Mutating a minibinder against a streptococcal HEPN domain protein

A phenylalanine, its ring surrounded by side chains from the binder's first helix, was the landmark of this site. It belonged to a largely helical patch on the MAE-28990/MAE-18760-like HEPN domain-containing protein from Streptococcus, the target of a 70-residue helical minibinder. All structures and binding effects described here were computed, and none was measured.

Target sequence, possibly one domain of the protein: MTEYEKLKMEINHFINVISIYEKSIMGIPNVLNNLFEIQIESISEDLFEQEYRLQIKNRDNFEAIVKIMKSNSILMLYNLVESTIRVSMLDYYSCLNDKQLSFSQAIESIQKLWVKNHLNQTNSNELNQKVFNLILNVINNNYSVEIERESFHLSGNADVKEMKRILETHGITYNNDSFRDFGGALLTIKNKRNYLAHGNISFEDNGGRFSIQDINELKDKTYQCLDYFISLINSAITNQEFMSQDL

Starting binder: MSPLERRRRSLIRQTIAYYVAMGSQELIERFIIRLGALDVLGMSLAEQVALLEEMLAEAQAKYREWKARN

Here is the predicted structure of the unmutated complex.
């Protein structure tokens, strides 16, 4: 079972639990209303008041917990997005690296990324000599083009815009229309995750802004978007799109 | 080392010096990518030197423009 499938199962289970808890809350007011109208006359006033107040307090606590859980589901969805992009790109790099391409055998996008990674590890005092040595090794085909896994980063900005940027940086073709319906959902997930992580909004206050239907819509759009992204990466691997066709 | 190889290395060093002085990582990256394509095209050493002479002239022109702005 892939990491993507494992994380989806966790999210599905968690959201199902939120649904069950939310239905329990909606039943509590009706039970209290019926008891209040019918049982006031048959129970001592002091005992009914204590039981009534306890049930209201428990309902309020239960509602707060459900709202907090909704915020956590958004964090879980963001984690799925970031993890899936990262795992997919590391798989892409693994396949690329296994080919042991010479510099000229890689497409220009991969050449550019490889060169940039080599130069970014530099201190400026050695730049002239490092560039000269790199050029001599490229000219002499002394290097296989390999992208280190440590060079890939997604610090808190994983959304459709970032997916497109990643695909374009790696020379992977995509259809804009296939992403059209997901941008709002993934942007919402990213923004709310960032607000929660920085303490700009409480988990309860954020969760109170979403119905369970809203959460399921975010989930479904996230899954569809990531399915498309995975399909693009898998196709790029299968078709070896990182290799230059001119050779 | 042959005279053409020595000339090639000299042209590469001079071009790097201009782009580093300008602080342009993009121009350095583009230069490396163009040079990597030399083996793909099947260029002889003499053809590579001729191309590098053109690249050095381009770097010198860009450096003069950059220097005039700064």
């Amino acid at each position: 079972m892939t990491e993507y499938e494992k994380l989806k199962m966790e999210i599905n289970h968690f959201i199902n639990v939120i649904s069950i808890y939310e239905k329990s809350i909606m039943g509590i007011p009706n039970v209290l209303n019926n008891l209040f109208e019918i049982q006031i006359e048959s129970i001592s006033e002091d005992l009914f008041e204590q039981e009534y107040r306890l049930q209201i307090k428990n309902r309020d606590n239960f509602e707060a917990i459900v709202k907090i859980m909704k915020s956590n589901s958004i964090l879980m969805l963001y984690n799925l997005v970031e993890s899936t992009i990262r795992v997919s790109m590391l798989d892409y790099y693994s396949c690329l690296n296994d080919k042991q391409l010479s510099f000229s055998q890689a497409i220009e996008s991969i050449q550019k990324l490889w060169v940039k990674n080599h130069l970014n590890q530099t201190n400026s005092n050695e730049l002239n000599q490092k560039v000269f040595n790199l050029i001599l090794n490229v000219i002499n085909n002394n290097y296989s083009v390999e992208i280190e896994r440590e060079s890939f980063h997604l610090s808190g900005n994983a959304d459709v815009k970032e997916m497109k940027r990643i695909l374009e940086t790696h020379g992977i073709t995509y259809n804009n229309d296939s992403f059209r319906d997901f941008g709002g959902a993934l942007l919402t997930i990213k923004n709310k995750r960032n607000y929660l992580a920085h303490g700009n909004i409480s988990f309860e206050d954020n969760g109170g802004r979403f119905s369970i239907q809203d959460i399921n819509e975010l989930k479904d759009k996230t899954y569809q978007c990531l399915d498309y992204f995975i399909s693009l990466i898998n196709s790029a691997i299968t078709n070896q799109e990182f290799m230059s066709q001119d050779l | 080392m042959s005279p053409l190889e020595r000339r090639r290395r000299s042209l590469i060093r001079q071009t790097i010096a201009y782009y580093v002085a300008m602080g342009s990582q993009e121009l350095i990256e583009r230069f490396i990518i163009r040079l990597g394509a030399l083996d793909v095209l099947g260029m002889s050493l003499a053809e590579q030197v001729a191309l590098l002479e053109e690249m050095l002239a381009e770097a010198q022109a860009k450096y003069r423009e950059w220097k005039a702005r700064n």

Every residue below with a number above 100 belongs to the target, and the rest belong to the binder. The landmark ring was F132. The binder's second helix lay against V115, V131 and I135, and its third touched the edge of the site. Each candidate was made from the working design, the best found up to that point, and compared with it.

1. The first candidate was R13V+G36A. R13, in the first helix, lay against F132, while G36, in the second, only grazed F103, S104 and V138. The pair scored far below the working design and was dropped. No reliable bound structure emerged, so the new contacts were unknown. Valine may have been too short to cover the ring as arginine's long stem did, although the methyl group added at 36 could also have contributed.

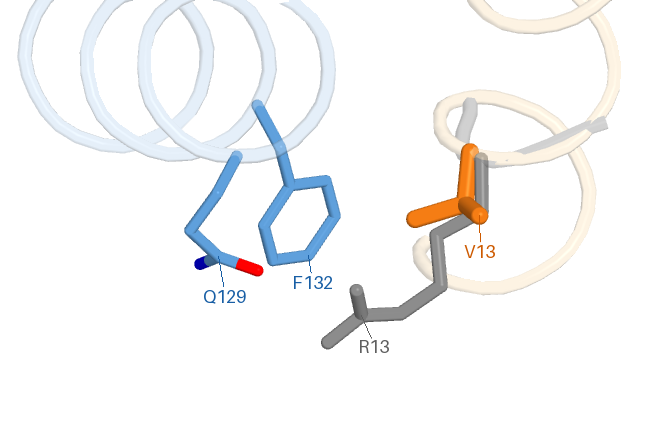
R13V laid onto the earlier design's pose near Q129 and F132, with the old side chain gray, the new one orange and target residues blue. The close-ups each come from a single predicted structure, whose polar contacts are dashed; the text counts only contacts that most of the models share.

2. In I16T+L35D+D39F, the original I16 sat among N128, V131, F132 and I135, L35 rested on I135, and D39 brushed V138, I139 and N141. Predicted binding was much weaker, and the mutations were discarded. The candidate could not be placed on the target with confidence. Threonine and aspartate brought polar groups to a greasy surface, where they would probably have shed water without gaining a partner.

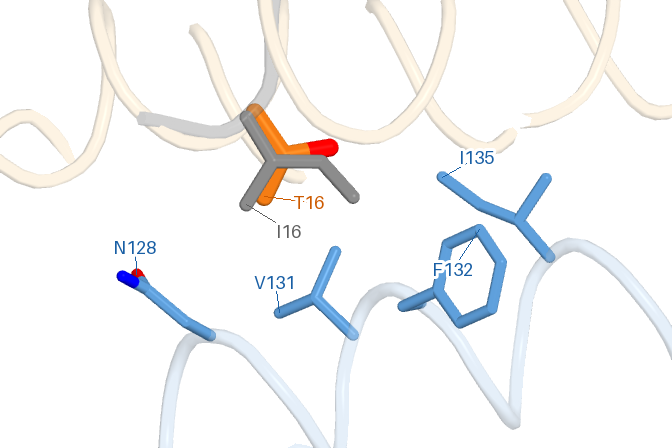
I16T laid onto the earlier design's pose, with target N128, V131, F132 and I135.

3. Q25R+I32W altered the second helix. Q25 had touched L119 and hydrogen-bonded to N120, and I32 had nestled among V115, V131 and I135. The change was computed to be strongly unfavorable and was not kept. With no trustworthy pose, the cause could only be inferred: tryptophan may have overfilled the space around 32, or arginine may have upset the polar contact at 25.

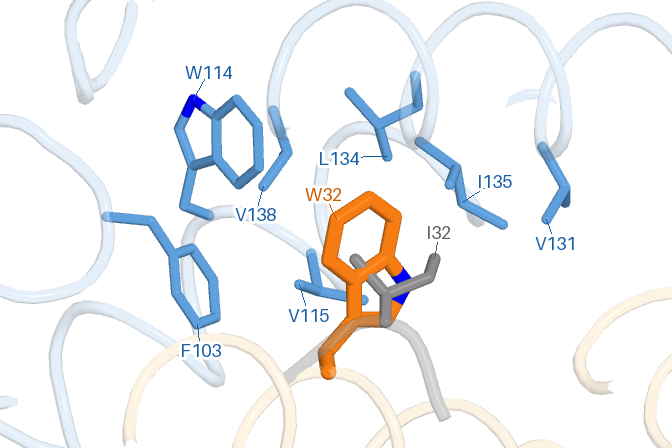
I32W with nearby target residues, including F103, W114, V115, V131 and I135.

4. Next came I28L+F31Q+I32V. I28 had leaned on V131, F31 on I135, and I32 on both of these and V115. This candidate scored below the working design, which stayed in place. L28 reached L127 as well as V131, but Q31 made no lasting contact, V32 kept V115 and I135 while losing V131, and I16 came away from N128. Thinner hydrophobic packing at 31 and 32 was a plausible cause, though no single mutation could be blamed.

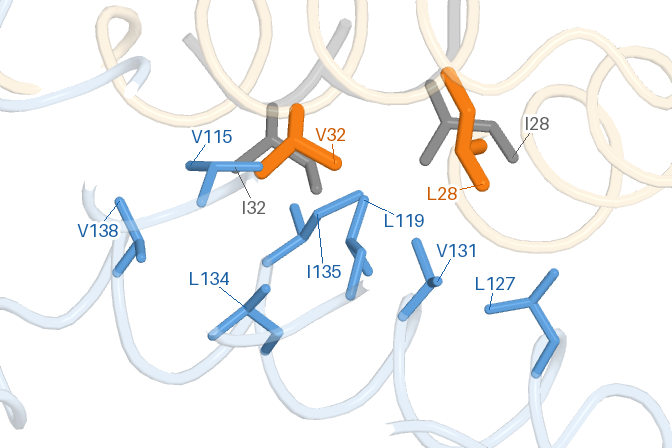
I32V and I28L with target residues including V115, L119, L127, V131 and I135.

5. R9W+I32F replaced R9, which lay across F132 and L136, and I32, in its hydrophobic hollow. Predicted binding came out far weaker, and neither mutation was retained. The complex had no dependable structure. Both aromatic replacements at 32 had now fared badly, suggesting limited room there, but each had arrived with another mutation.

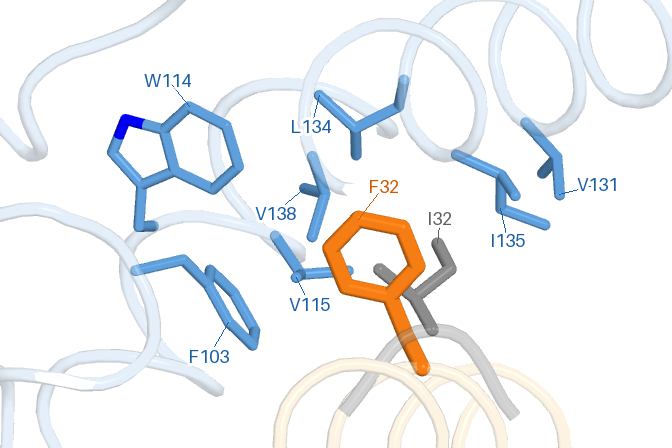
I32F with target residues including F103, W114, V115, V131 and I135.

6. R9V+I33A shortened R9, with its contacts to F132 and L136, and I33, which touched K112. The result scored well below the working design and was set aside, again without a credible pose. Alanine may have left too little side chain to reach the target, and valine, branched close to the backbone, is a poorer helix former than arginine.

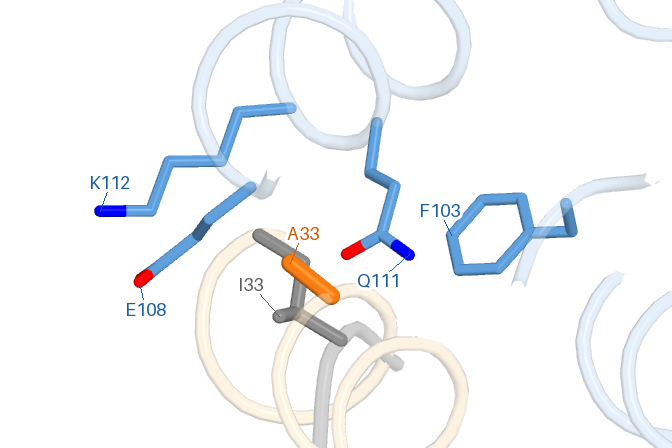
I33A with target F103, E108, Q111 and K112.

7. R13I+F31L changed the arginine against F132 and the phenylalanine against I135. The combination was computed to be highly unfavorable and went no further. No bound arrangement was predicted with confidence. Both new side chains were hydrophobic, so greasiness alone seemed insufficient; the reach of arginine or the broad face of phenylalanine may have mattered.

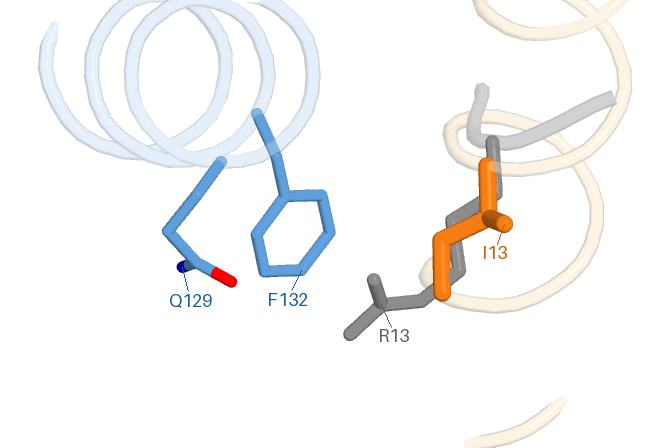
R13I with target Q129 and F132.

8. R13M+I33M put methionine in place of R13, beside F132, and I33, beside K112. Predicted binding was again much weaker, so the working design stood. The pose was too uncertain to read. Methionine is long and flexible, which hinted that position 13 needed arginine's charged, hydrogen-bonding tip as well as its stem. That inference fitted valine and isoleucine too, although position 13 was never changed alone.

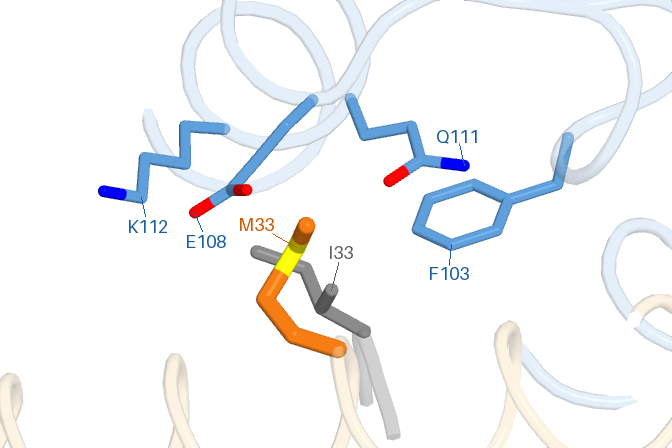
I33M with target F103, E108, Q111 and K112.

9. E29S+R30E+F31Q rewrote a stretch of the second helix. E29 had lain against V115 and K116, R30 had no persistent target contact, and F31 had covered I135. The candidate scored far below the working design and was rejected, with no convincing placement on the target. Serine offered little surface at 29, and every replacement of F31 had accompanied a decline, so lost packing was a reasonable guess.

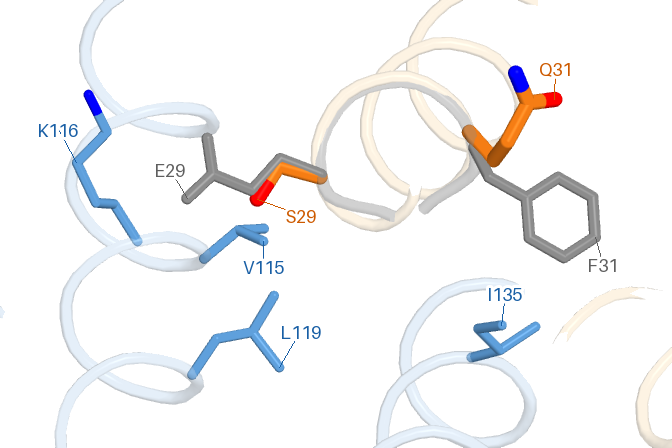
E29S and F31Q with target V115, K116, L119 and I135.

10. R9N+G36S revisited R9, on F132 and L136, and G36, which skimmed F103, S104 and V138. Predicted binding was stronger, and this became the working design. N9 kept F132 but not L136, and S36 settled against F103. Elsewhere I32 gained V138, I33 gained F103 and L41 gained I139, while V40 left S104. The binder seemed to have reseated toward F103 and V138, though either mutation could have driven the shift. Small polar side chains had done better at these positions than the hydrophobic ones tried earlier with other partners.

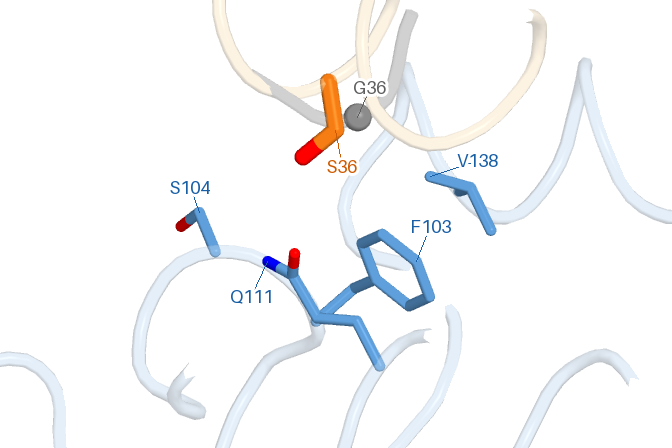
G36S with target F103, S104, Q111 and V138.

11. E26D+E29W+I33Y followed. In the new working design, E26 had no regular contact, E29 touched V115, and I33 met F103, E108, Q111 and K112. The candidate scored above that design, and all three mutations were carried forward. W29 spread over F103, E108, Q111, K112 and V115 and hydrogen-bonded to Q111. Y33 rested on F103, and D26 only grazed K112. L41 picked up N141, while I28 lost V131. Tryptophan was the likeliest contributor, since its flat ring can cover the carbon stems of polar residues while its NH donates a hydrogen bond, but it was not tested alone.

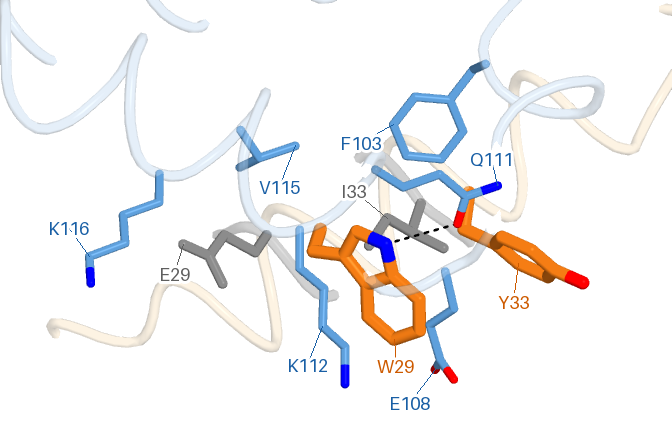
E29W and I33Y with target F103, E108, Q111, K112, V115 and K116.

12. R8L+L35G changed R8, which brushed L136 and I139, and L35, which by now lay on I139. The pair was computed to be strongly unfavorable and was dropped. L8 found no stable contact, and G35 hardly reached I139. The losses spread: I12 left I135, W29 left F103 and V40 left I139. Glycine removes a side chain and loosens a helix, which could explain such distant effects. Like aspartate earlier, it took away a hydrophobic contact at 35.

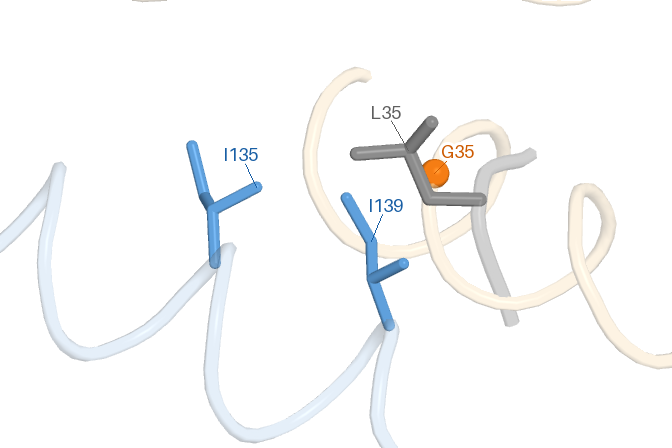
L35G with target I135 and I139.

13. R8Y+L38P replaced the same R8, at the fringe of L136 and I139, and L38, a third-helix residue with no sustained target contact. Predicted binding was stronger, and the candidate became the working design. Y8 still only skimmed L136 and I139, and P38 stayed off the target. S36 lost F103, V40 lost I139 and L41 lost N140. These contacts did not explain the gain. Proline near the start of the third helix may have steadied the binder's own shape.

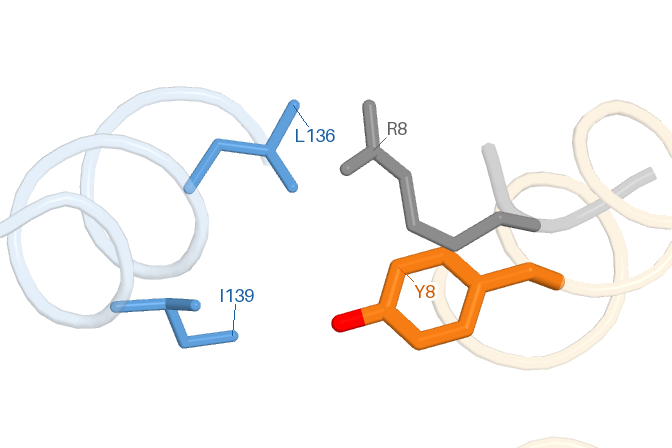
R8Y with target L136 and I139.

14. In I12M+L41Q, the outgoing I12 touched F132 and L41 touched I139. The candidate scored about level with the working design and was not adopted. M12 reached I135 in addition to F132, and Q41 kept the contact with I139. Either both positions tolerated these flexible side chains, or a gain at one offset a loss at the other.

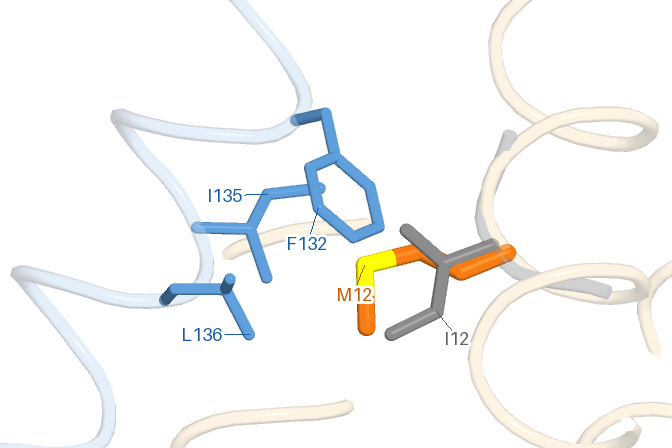
I12M with target F132, I135 and L136.

15. A17G+Y33I changed A17, which grazed N128, and Y33, which by then lay against F103, E108 and Q111. It scored far below the working design and was discarded. G17 still grazed N128, but I33 held only F103. W29 lost both F103 and its hydrogen bond to Q111, and Q25 lost K116. Tyrosine may have braced the neighboring tryptophan in a way isoleucine could not, although glycine could also have destabilized the first helix.

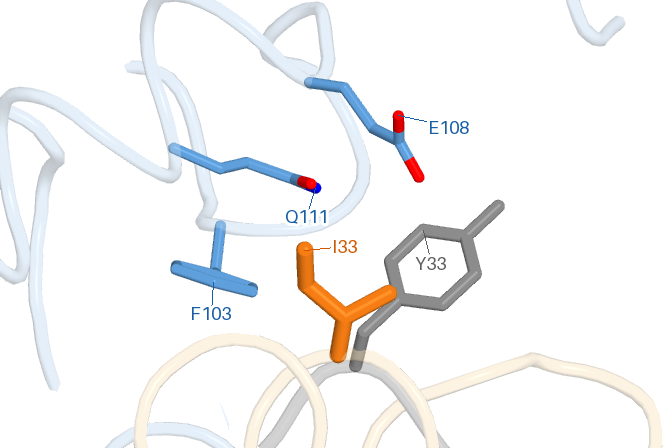
Y33I with target F103, E108 and Q111.

The best design overall was candidate 13, carrying R8Y+R9N+E26D+E29W+I33Y+G36S+L38P. It scored far above the starting binder, and its interface was predicted with confidence.

Final binder: MSPLERRYNSLIRQTIAYYVAMGSQDLIWRFIYRLSAPDVLGMSLAEQVALLEEMLAEAQAKYREWKARN

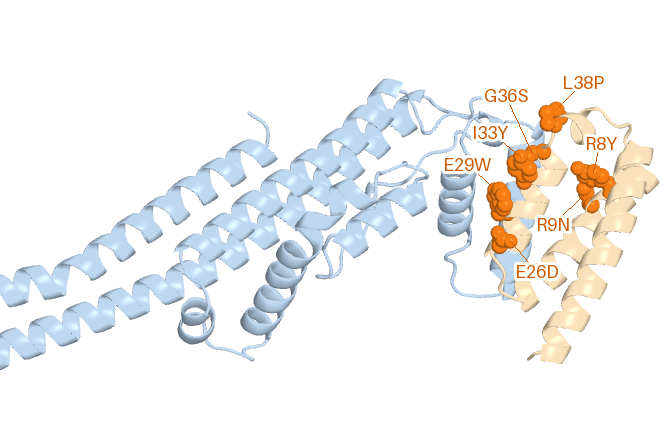
The whole final complex, with the target pale blue, the binder pale orange and the side chains that differ from the start as orange spheres.

The predictions favored a hydrophobic center with aromatic residues at one flank. At the center, I32 fitted among F103, V115, L134, I135 and V138, and a medium aliphatic side chain appeared to suit it best. I16, V20, I28, F31, L35 and L41 extended that nonpolar cover from L119 and L127 to I139. Around F132, the favored arrangement was N9, I12 and I16 together with R13, whose stem lay on the ring and which also hydrogen-bonded to Q129. At the flank, the predictions favored W29 and Y33 together over F103, E108 and Q111, with tryptophan supplying a hydrogen bond, Q25 resting on K116 and L119, and a small serine at 36. Positions 12 and 41 appeared more forgiving.

Because mutations always came in groups, the cautions are inferences too. The predictions disfavored aromatic bulk or a shorter side chain at 32, hydrophobic replacements for R13, loss of the rings at 31 and 33, polar residues at 16 and 35, and new glycines within the helices.